# Mutating a minibinder against a Bacillaceae single-stranded DNA-binding protein

The target is a single-stranded DNA-binding protein from Bacillaceae.

Target sequence: MLNNCTFIGRLTRDPELKYLPSGMAIVSFTLAVNRFKKDETDFLQIKAFKKQAENAANYLNKGSMCAVDCRVQTGSYEKDDGQKVYTTDFIAHQVVFLDSKNSSNSNQSQKHEPLVITDEDIPF

Starting minibinder: GPAERYGVSEQTWRNMQYLSRDLYEDDLEENGGLSDLFVAEAADATVEMNGVPERVARAAVRIFLAQQ

Computed backbone of the complex, before any changes:
Amino acid sequence: MLNNCTFIGRLTRDPELKYLPSGMAIVSFTLAVNRFKKDETDFLQIKAFKKQAENAANYLNKGSMCAVDCRVQTGSYEKDDGQKVYTTDFIAHQVVFLDSKNSSNSNQSQKHEPLVITDEDIPF
Amino acid sequence: GPAERYGVSEQTWRNMQYLSRDLYEDDLEENGGLSDLFVAEAADATVEMNGVPERVARAAVRIFLAQQ
């Protein structure tokens, strides 16, 4: 059945990048998505892999605005006391950066220079 | 079924299949085919996201591939 979500929001903190034993990257971040009502916000756990993860970690910071195209994965685990905790994760297959990049991580020429979209500029 | 065979819930089994599909489609789009490391990468992601033993994750990835 259909499982696809699109959100626009701001990161609540810097993304957390790590590398798994195979060398594959995974990134985690929380996206704050405001509702139309004042002071109502949804906090969504976003994860991404491979090039999407490296790009997100390279270009996103606390407060950065991005759009994510993702699917929902739900699960559960048991705490030490046997209490079951239910989880919801959003696995992004695309992350679109909506802010101009001018951060302390200004290694930007590789991602900010191309004016022409090619297969090399769309690796996803 | 496969979930019972590998000692995981049906939800966990489906989650492992969906994650394998995500990574499979990423490789097809980027490289026109699977990475030589696809099984290792997908199994790592599966362990990370679902908390299953590596042996179970690799089996789930291989079963996914057999269905493609």
């Amino acid at each position: 059945m259909l499982n696809n979500c699109t959100f626009i929001g701001r990161l609540t903190r810097d993304p957390e990048l790590k590398y798994l034993p195979s060398g594959m990257a995974i990134v985690s971040f929380t996206l704050a998505v405001n509702r139309f009502k004042k002071d109502e916000t949804d906090f969504l756990q976003i994860k991404a892999f491979k090039k999407q993860a490296e790009n997100a970690a390279n270009y996103l910071n606390k407060g950065s605005m991005c759009a994510v195209d993702c699917r929902v994965q739900t699960g559960s685990y048991e705490k030490d006391d046997g209490q079951k905790v239910y989880t919801t994760d959003f696995i992004a297959h695309q992350v679109v950066f909506l802010d101009s990049k001018n951060s302390s991580n200004s290694n930007q020429s590789q991602k900010h220079e191309p004016l022409v979209i090619t297969d090399e500029d769309i690796p996803f | 079924g496969p979930a019972e065979r590998y000692g995981v819930s049906e939800q966990t089994w489906r989650n492992m299949q969906y994650l394998s599909r995500d990574l499979y489609e990423d490789d097809l789009e980027e490289n026109g085919g699977l990475s030589d490391l696809f099984v290792a990468e997908a199994a790592d992601a599966t362990v990370e996201m679902n908390g299953v033993p590596e042996r179970v994750a690799r089996a789930a990835v291989r079963i996914f591939l057999a269905q493609q």

Every structure and binding outcome here comes from prediction, and none has been measured.

## The target-facing side of helix 3

The double mutant E41K, E48Q is predicted to be strongly deleterious. In the starting binder, Glu41 forms a salt bridge with the target's Lys50 and Glu48 forms another with its Lys18. The mutant reverses one charge and removes the other, and no reliable complex emerges. Either change could be responsible.

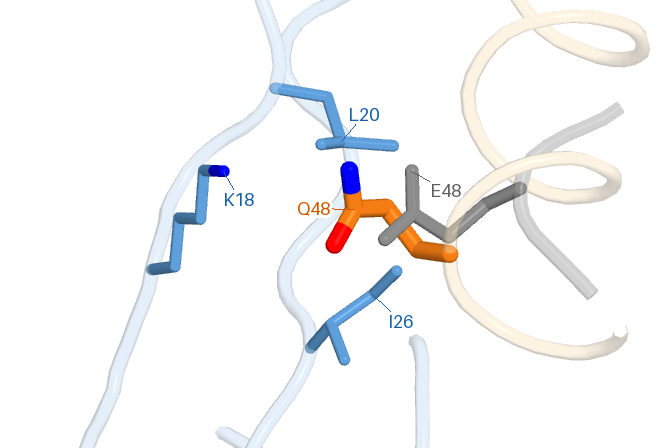
E48Q beside the target's Lys18, Leu20 and Ile26, with the old side chain gray, the new one orange and target residues blue. Here and below, any dashes link polar atoms that lie close in one sampled model; only those that persist from model to model count as bonds in the text.

E48R alone is also predicted to be strongly deleterious. Besides pairing with the target's Lys18, Glu48 rests against its Leu20. Arginine would bring a positive charge up to that lysine, which may explain why the binder finds no dependable position.

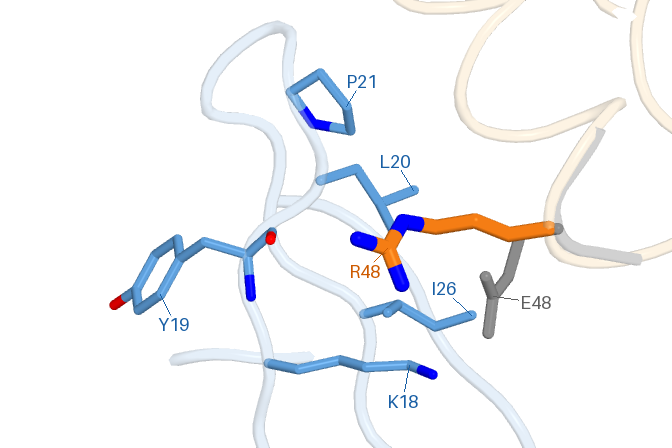
E48R, overlaid on the earlier design's pose, near the target's Lys18, Leu20 and Ile26.

D44F is predicted to be highly deleterious. The binder's Asp44 nestles against the target's Leu20, Pro21 and Ser22, hydrogen-bonding to the serine's side chain and backbone. Phenylalanine is bulkier and cannot make these bonds, a likely reason that its placement is uncertain.

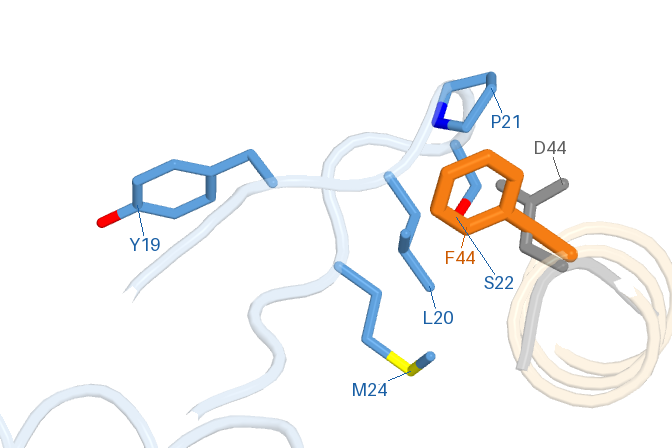
D44F, overlaid on the earlier design's pose, by the target's Leu20, Pro21 and Ser22.

The prediction for N50S is neutral. The binder's Asn50 hydrogen-bonds to the target's Gln73, whereas the shorter serine makes no lasting contact. That bond therefore seems dispensable, and the mutation is not kept.

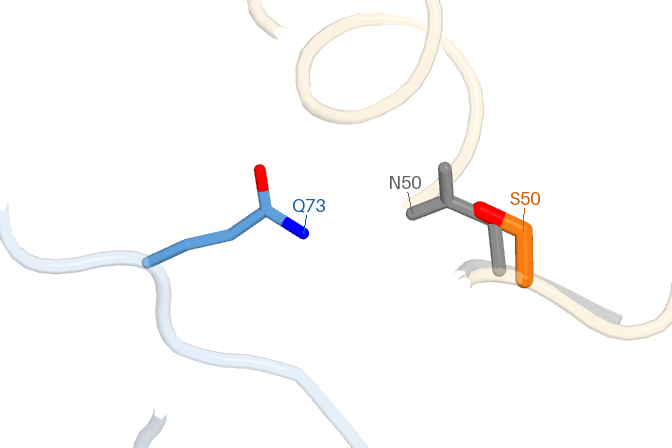
N50S opposite the target's Gln73.

E41I is predicted to be strongly deleterious. Glu41 lies against the target's Met24 while reaching its Lys50. Isoleucine might suit the methionine but offers the lysine no charge, and the model cannot place it with confidence. As with the earlier lysine substitution, losing the acid is a plausible cause.

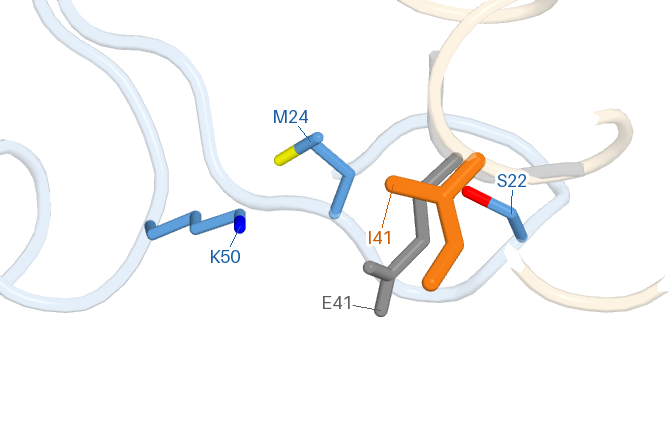
E41I among the target's Ser22, Met24 and Lys50.

## Helices 2 and 3

E30Q, in helix 2, is predicted to be beneficial. Both glutamate and glutamine only graze the target's Lys51, so the contacts do not explain why removing this charge helps. The mutant becomes the best design so far, and Gln30 is carried forward.

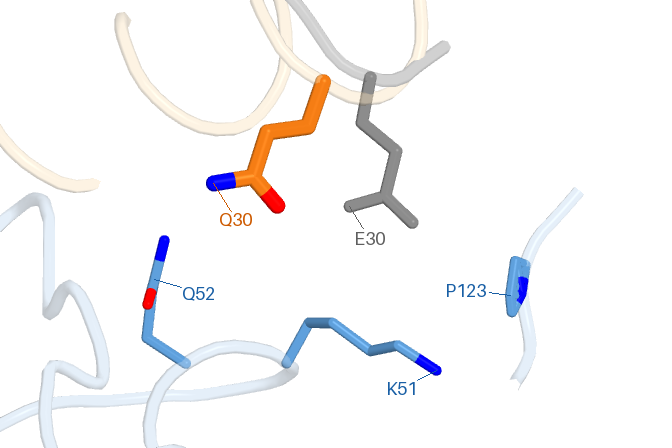
E30Q near the target's Lys51, Gln52 and Pro123.

On that background, D44M is predicted to be strongly deleterious, and no trustworthy complex forms. Methionine is more flexible than phenylalanine but is likewise unable to replace Asp44's hydrogen bonds to the target's Ser22. Greasiness alone seems insufficient here, even beside a leucine and a proline.

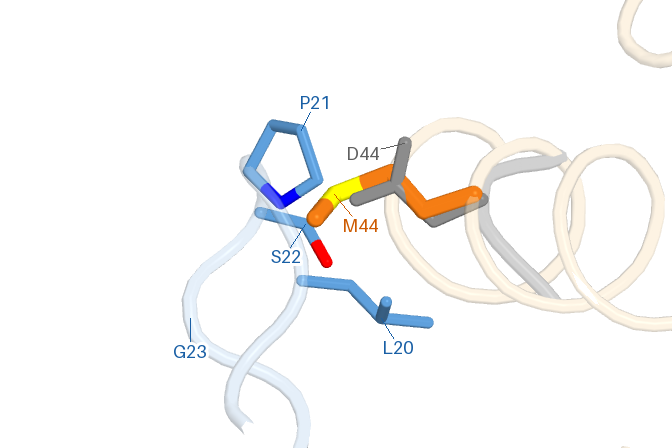
D44M, overlaid on the earlier design's pose, next to the target's Leu20, Pro21 and Ser22.

D44E is predicted to be deleterious, though less so. Glutamate preserves the contacts with the target's Leu20, Pro21 and Ser22, including the hydrogen bonds. Elsewhere, the binder's Leu23 gains contact with Met24 and Lys50, but its Glu41 loses both of those partners and its Met49 leaves Asp89. The extra methylene may shift the helix, suggesting that length matters as well as chemistry.

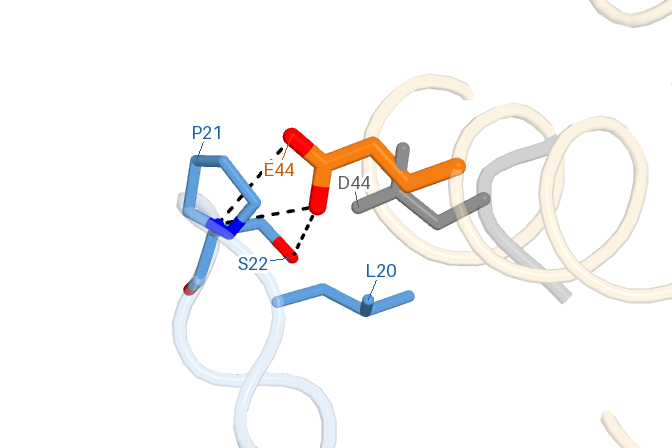
D44E against the target's Leu20, Pro21 and Ser22.

Together, Q11I and E48T are predicted to be strongly deleterious, leaving the binding geometry unresolved. Isoleucine cannot reproduce the hydrogen bonds from Gln11, in helix 2, to the target's Thr74, and threonine cannot form Glu48's salt bridge with Lys18. The effects cannot be separated, although every mutant lacking Glu48 has fared badly.

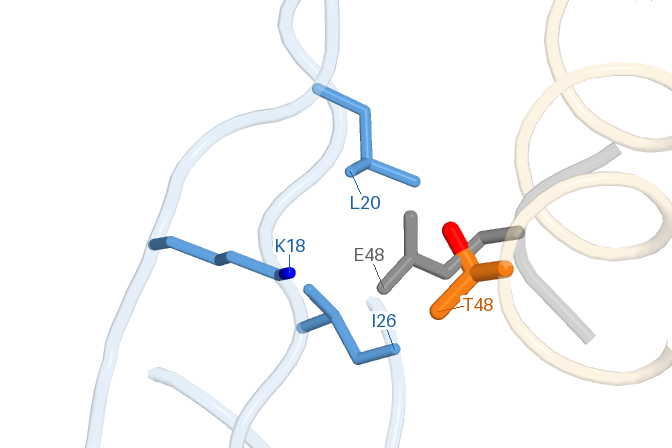
E48T near the target's Lys18, Leu20 and Ile26.

## Around the target's Arg71 and Gln73, and the binder's loops

Y18D is predicted to be beneficial. In helix 2, Tyr18 sits at the fringe of the target's Arg71, and aspartate makes similarly marginal contact. No salt bridge appears, but charges attract over a distance, so an acid may suit this neighborhood. Asp18 joins Gln30 in the best design so far.

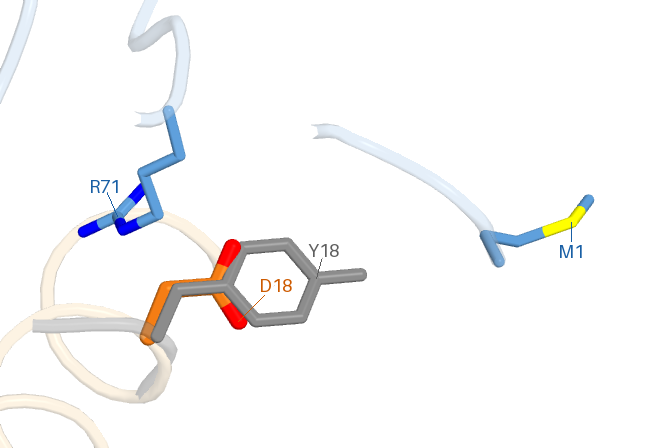
Y18D with the target's Met1 and Arg71.

P53S is predicted to be neutral and is left behind. Neither proline nor serine engages the target consistently from this binder loop, which fits the unchanged outcome.

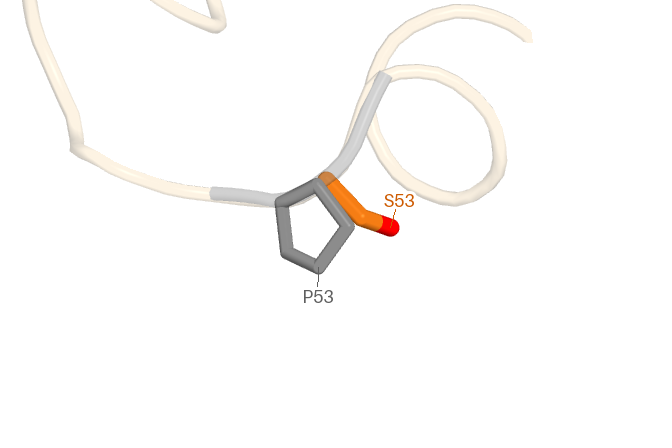
P53S, with no target residue near enough to be drawn.

The prediction for D18N is deleterious, so Asp18 stays. Asparagine has almost the same shape as aspartate and brushes the target's Arg71 just as lightly, but it is uncharged. This supports the inference that Y18D helps through its charge, beyond simply removing a bulky ring.

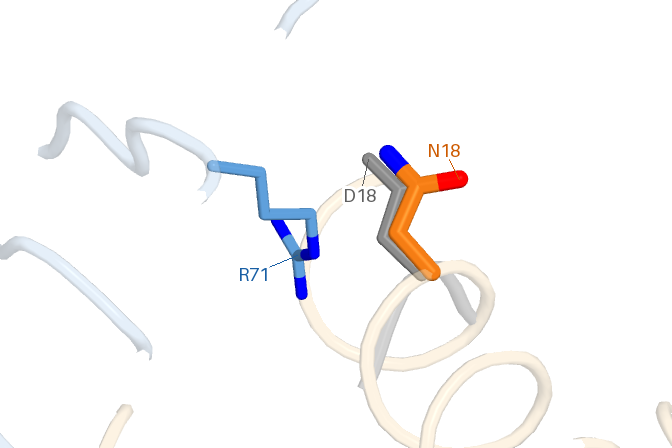
D18N near the target's Arg71.

The pair G33R and N50Q is predicted to be beneficial. Binder position 33, in a loop, has no persistent target contact before or after, and Gln50 retains the hydrogen bond to the target's Gln73. The binder's Leu23 gains contact with Met24, while its Asp44 loses some packing against Ser22 and its Met49 leaves Ile91. These small shifts do not reveal which mutation helps, and both enter the best design so far.

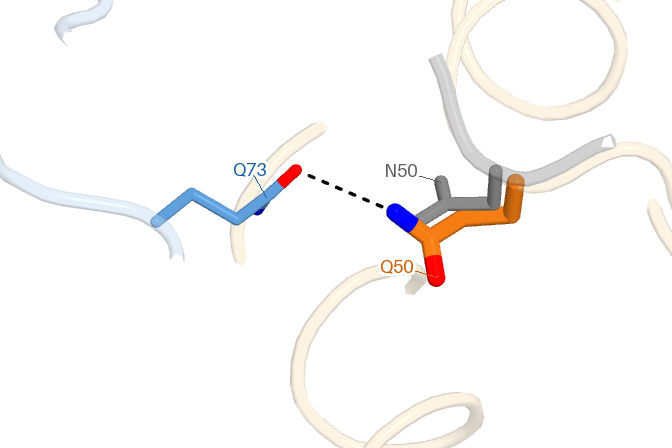
N50Q facing the target's Gln73.

## Helix 2 beside the target's Lys50

Combining D27E with A40R is predicted to be strongly deleterious. Glu27 keeps the salt bridge that Asp27 makes with the target's Lys50, and Arg40 in helix 3, like the alanine before it, only skims Ser22. The binder's Leu23 does lose contact with Lys50. A longer acid or an added positive charge could disturb this region, but the contacts hardly account for so large a drop.

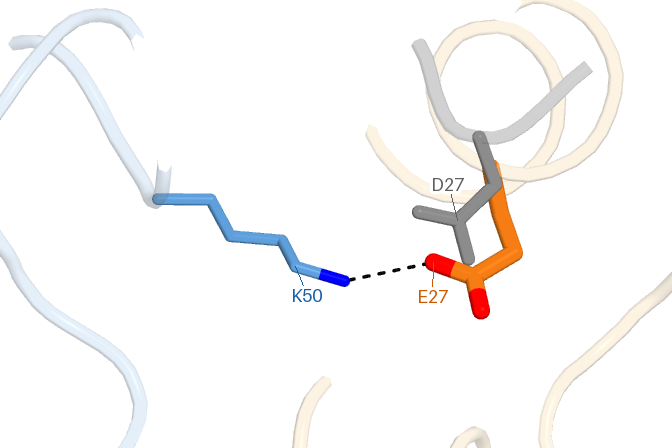
D27E beside the target's Lys50.

D26W is predicted to be highly deleterious. The binder's Asp26 has only glancing contact with the target's Lys50, yet tryptophan leaves the model without a reliable arrangement. The large ring may crowd the interface, or the lost charge may matter near the target's Lys50 and Lys51.

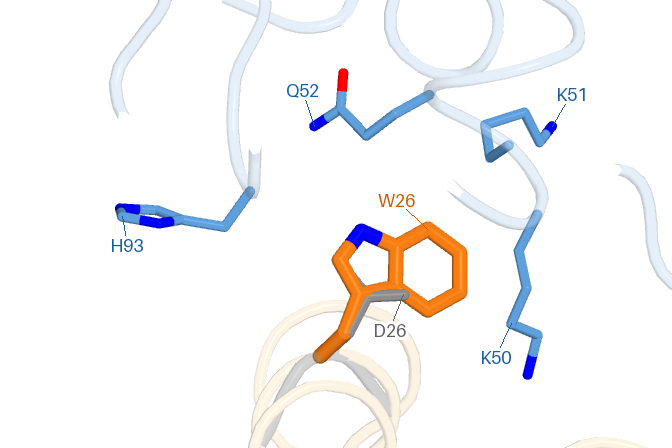
D26W, overlaid on the earlier design's pose, near the target's Lys50, Lys51, Gln52 and His93.

## The target strand carrying Thr74

N15Q is predicted to be strongly deleterious. In helix 2, Asn15 lies against the target's Gln73 and hydrogen-bonds to it and to the Thr74 backbone. Glutamine keeps those bonds and also reaches the threonine's side chain, while the binder's Gln50 gains a bond to the same threonine's backbone. However, the binder's Gln11 loses its bonds to Thr74, and its Leu23 parts from the target's Lys50. The longer amide seems to displace a neighbor, so its new bonds come at a price.

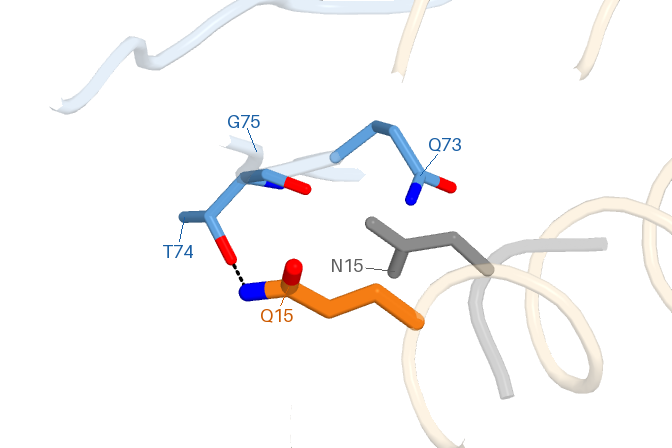
N15Q along the target's Gln73, Thr74 and Gly75.

Q11H with D44W is predicted to be strongly deleterious. His11 preserves the hydrogen bonds to the target's Thr74 and adds packing there. Trp44 lies against the target's Leu20, Pro21 and Ser22 but forfeits the hydrogen bonds to the serine. The other results at position 44 make tryptophan the likelier cause, though histidine is never tested alone.

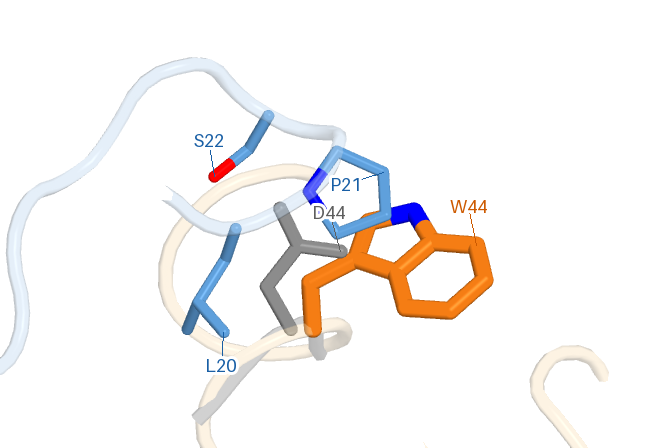
D44W against the target's Leu20, Pro21 and Ser22.

## The whole interface

The best design overall carries Y18D, E30Q, G33R and N50Q. It is predicted to be a large improvement on the start, with a confidently modelled interface.

Final sequence: GPAERYGVSEQTWRNMQDLSRDLYEDDLEQNGRLSDLFVAEAADATVEMQGVPERVARAAVRIFLAQQ

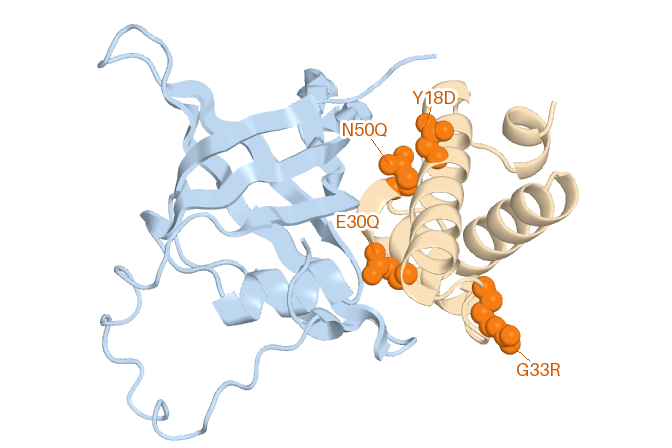
The final complex, with the target pale blue, the binder pale orange and the side chains that differ from the start as orange spheres.

The predictions favor a binder that meets this target's basic residues with acids: Glu48 for Lys18, Asp27 and Glu41 for Lys50, and Asp22 for Arg71. A further acid at binder position 18 is favored near that arginine. Negative charge is not preferred everywhere, since glutamine does better than glutamate at position 30.

Between these charges, the modelled binder places Leu19, Leu23 and Ala45 against the target's Phe49, and Met49 against its Lys47 and Asp89. These nonpolar positions, like Asp22, are never mutated, so their value is inferred from contacts alone.

The polar contacts appear to need the right reach. The predictions favor the short Asp44 at the target's Ser22, and Asn15 alongside Gln11 at its Thr74. Binder position 50, facing Gln73, is more tolerant. They disfavor removing the acids at binder positions 41 and 48, putting hydrophobic bulk at 26 or 44, and lengthening the side chains at 15 or 44, even when the chemistry is conserved.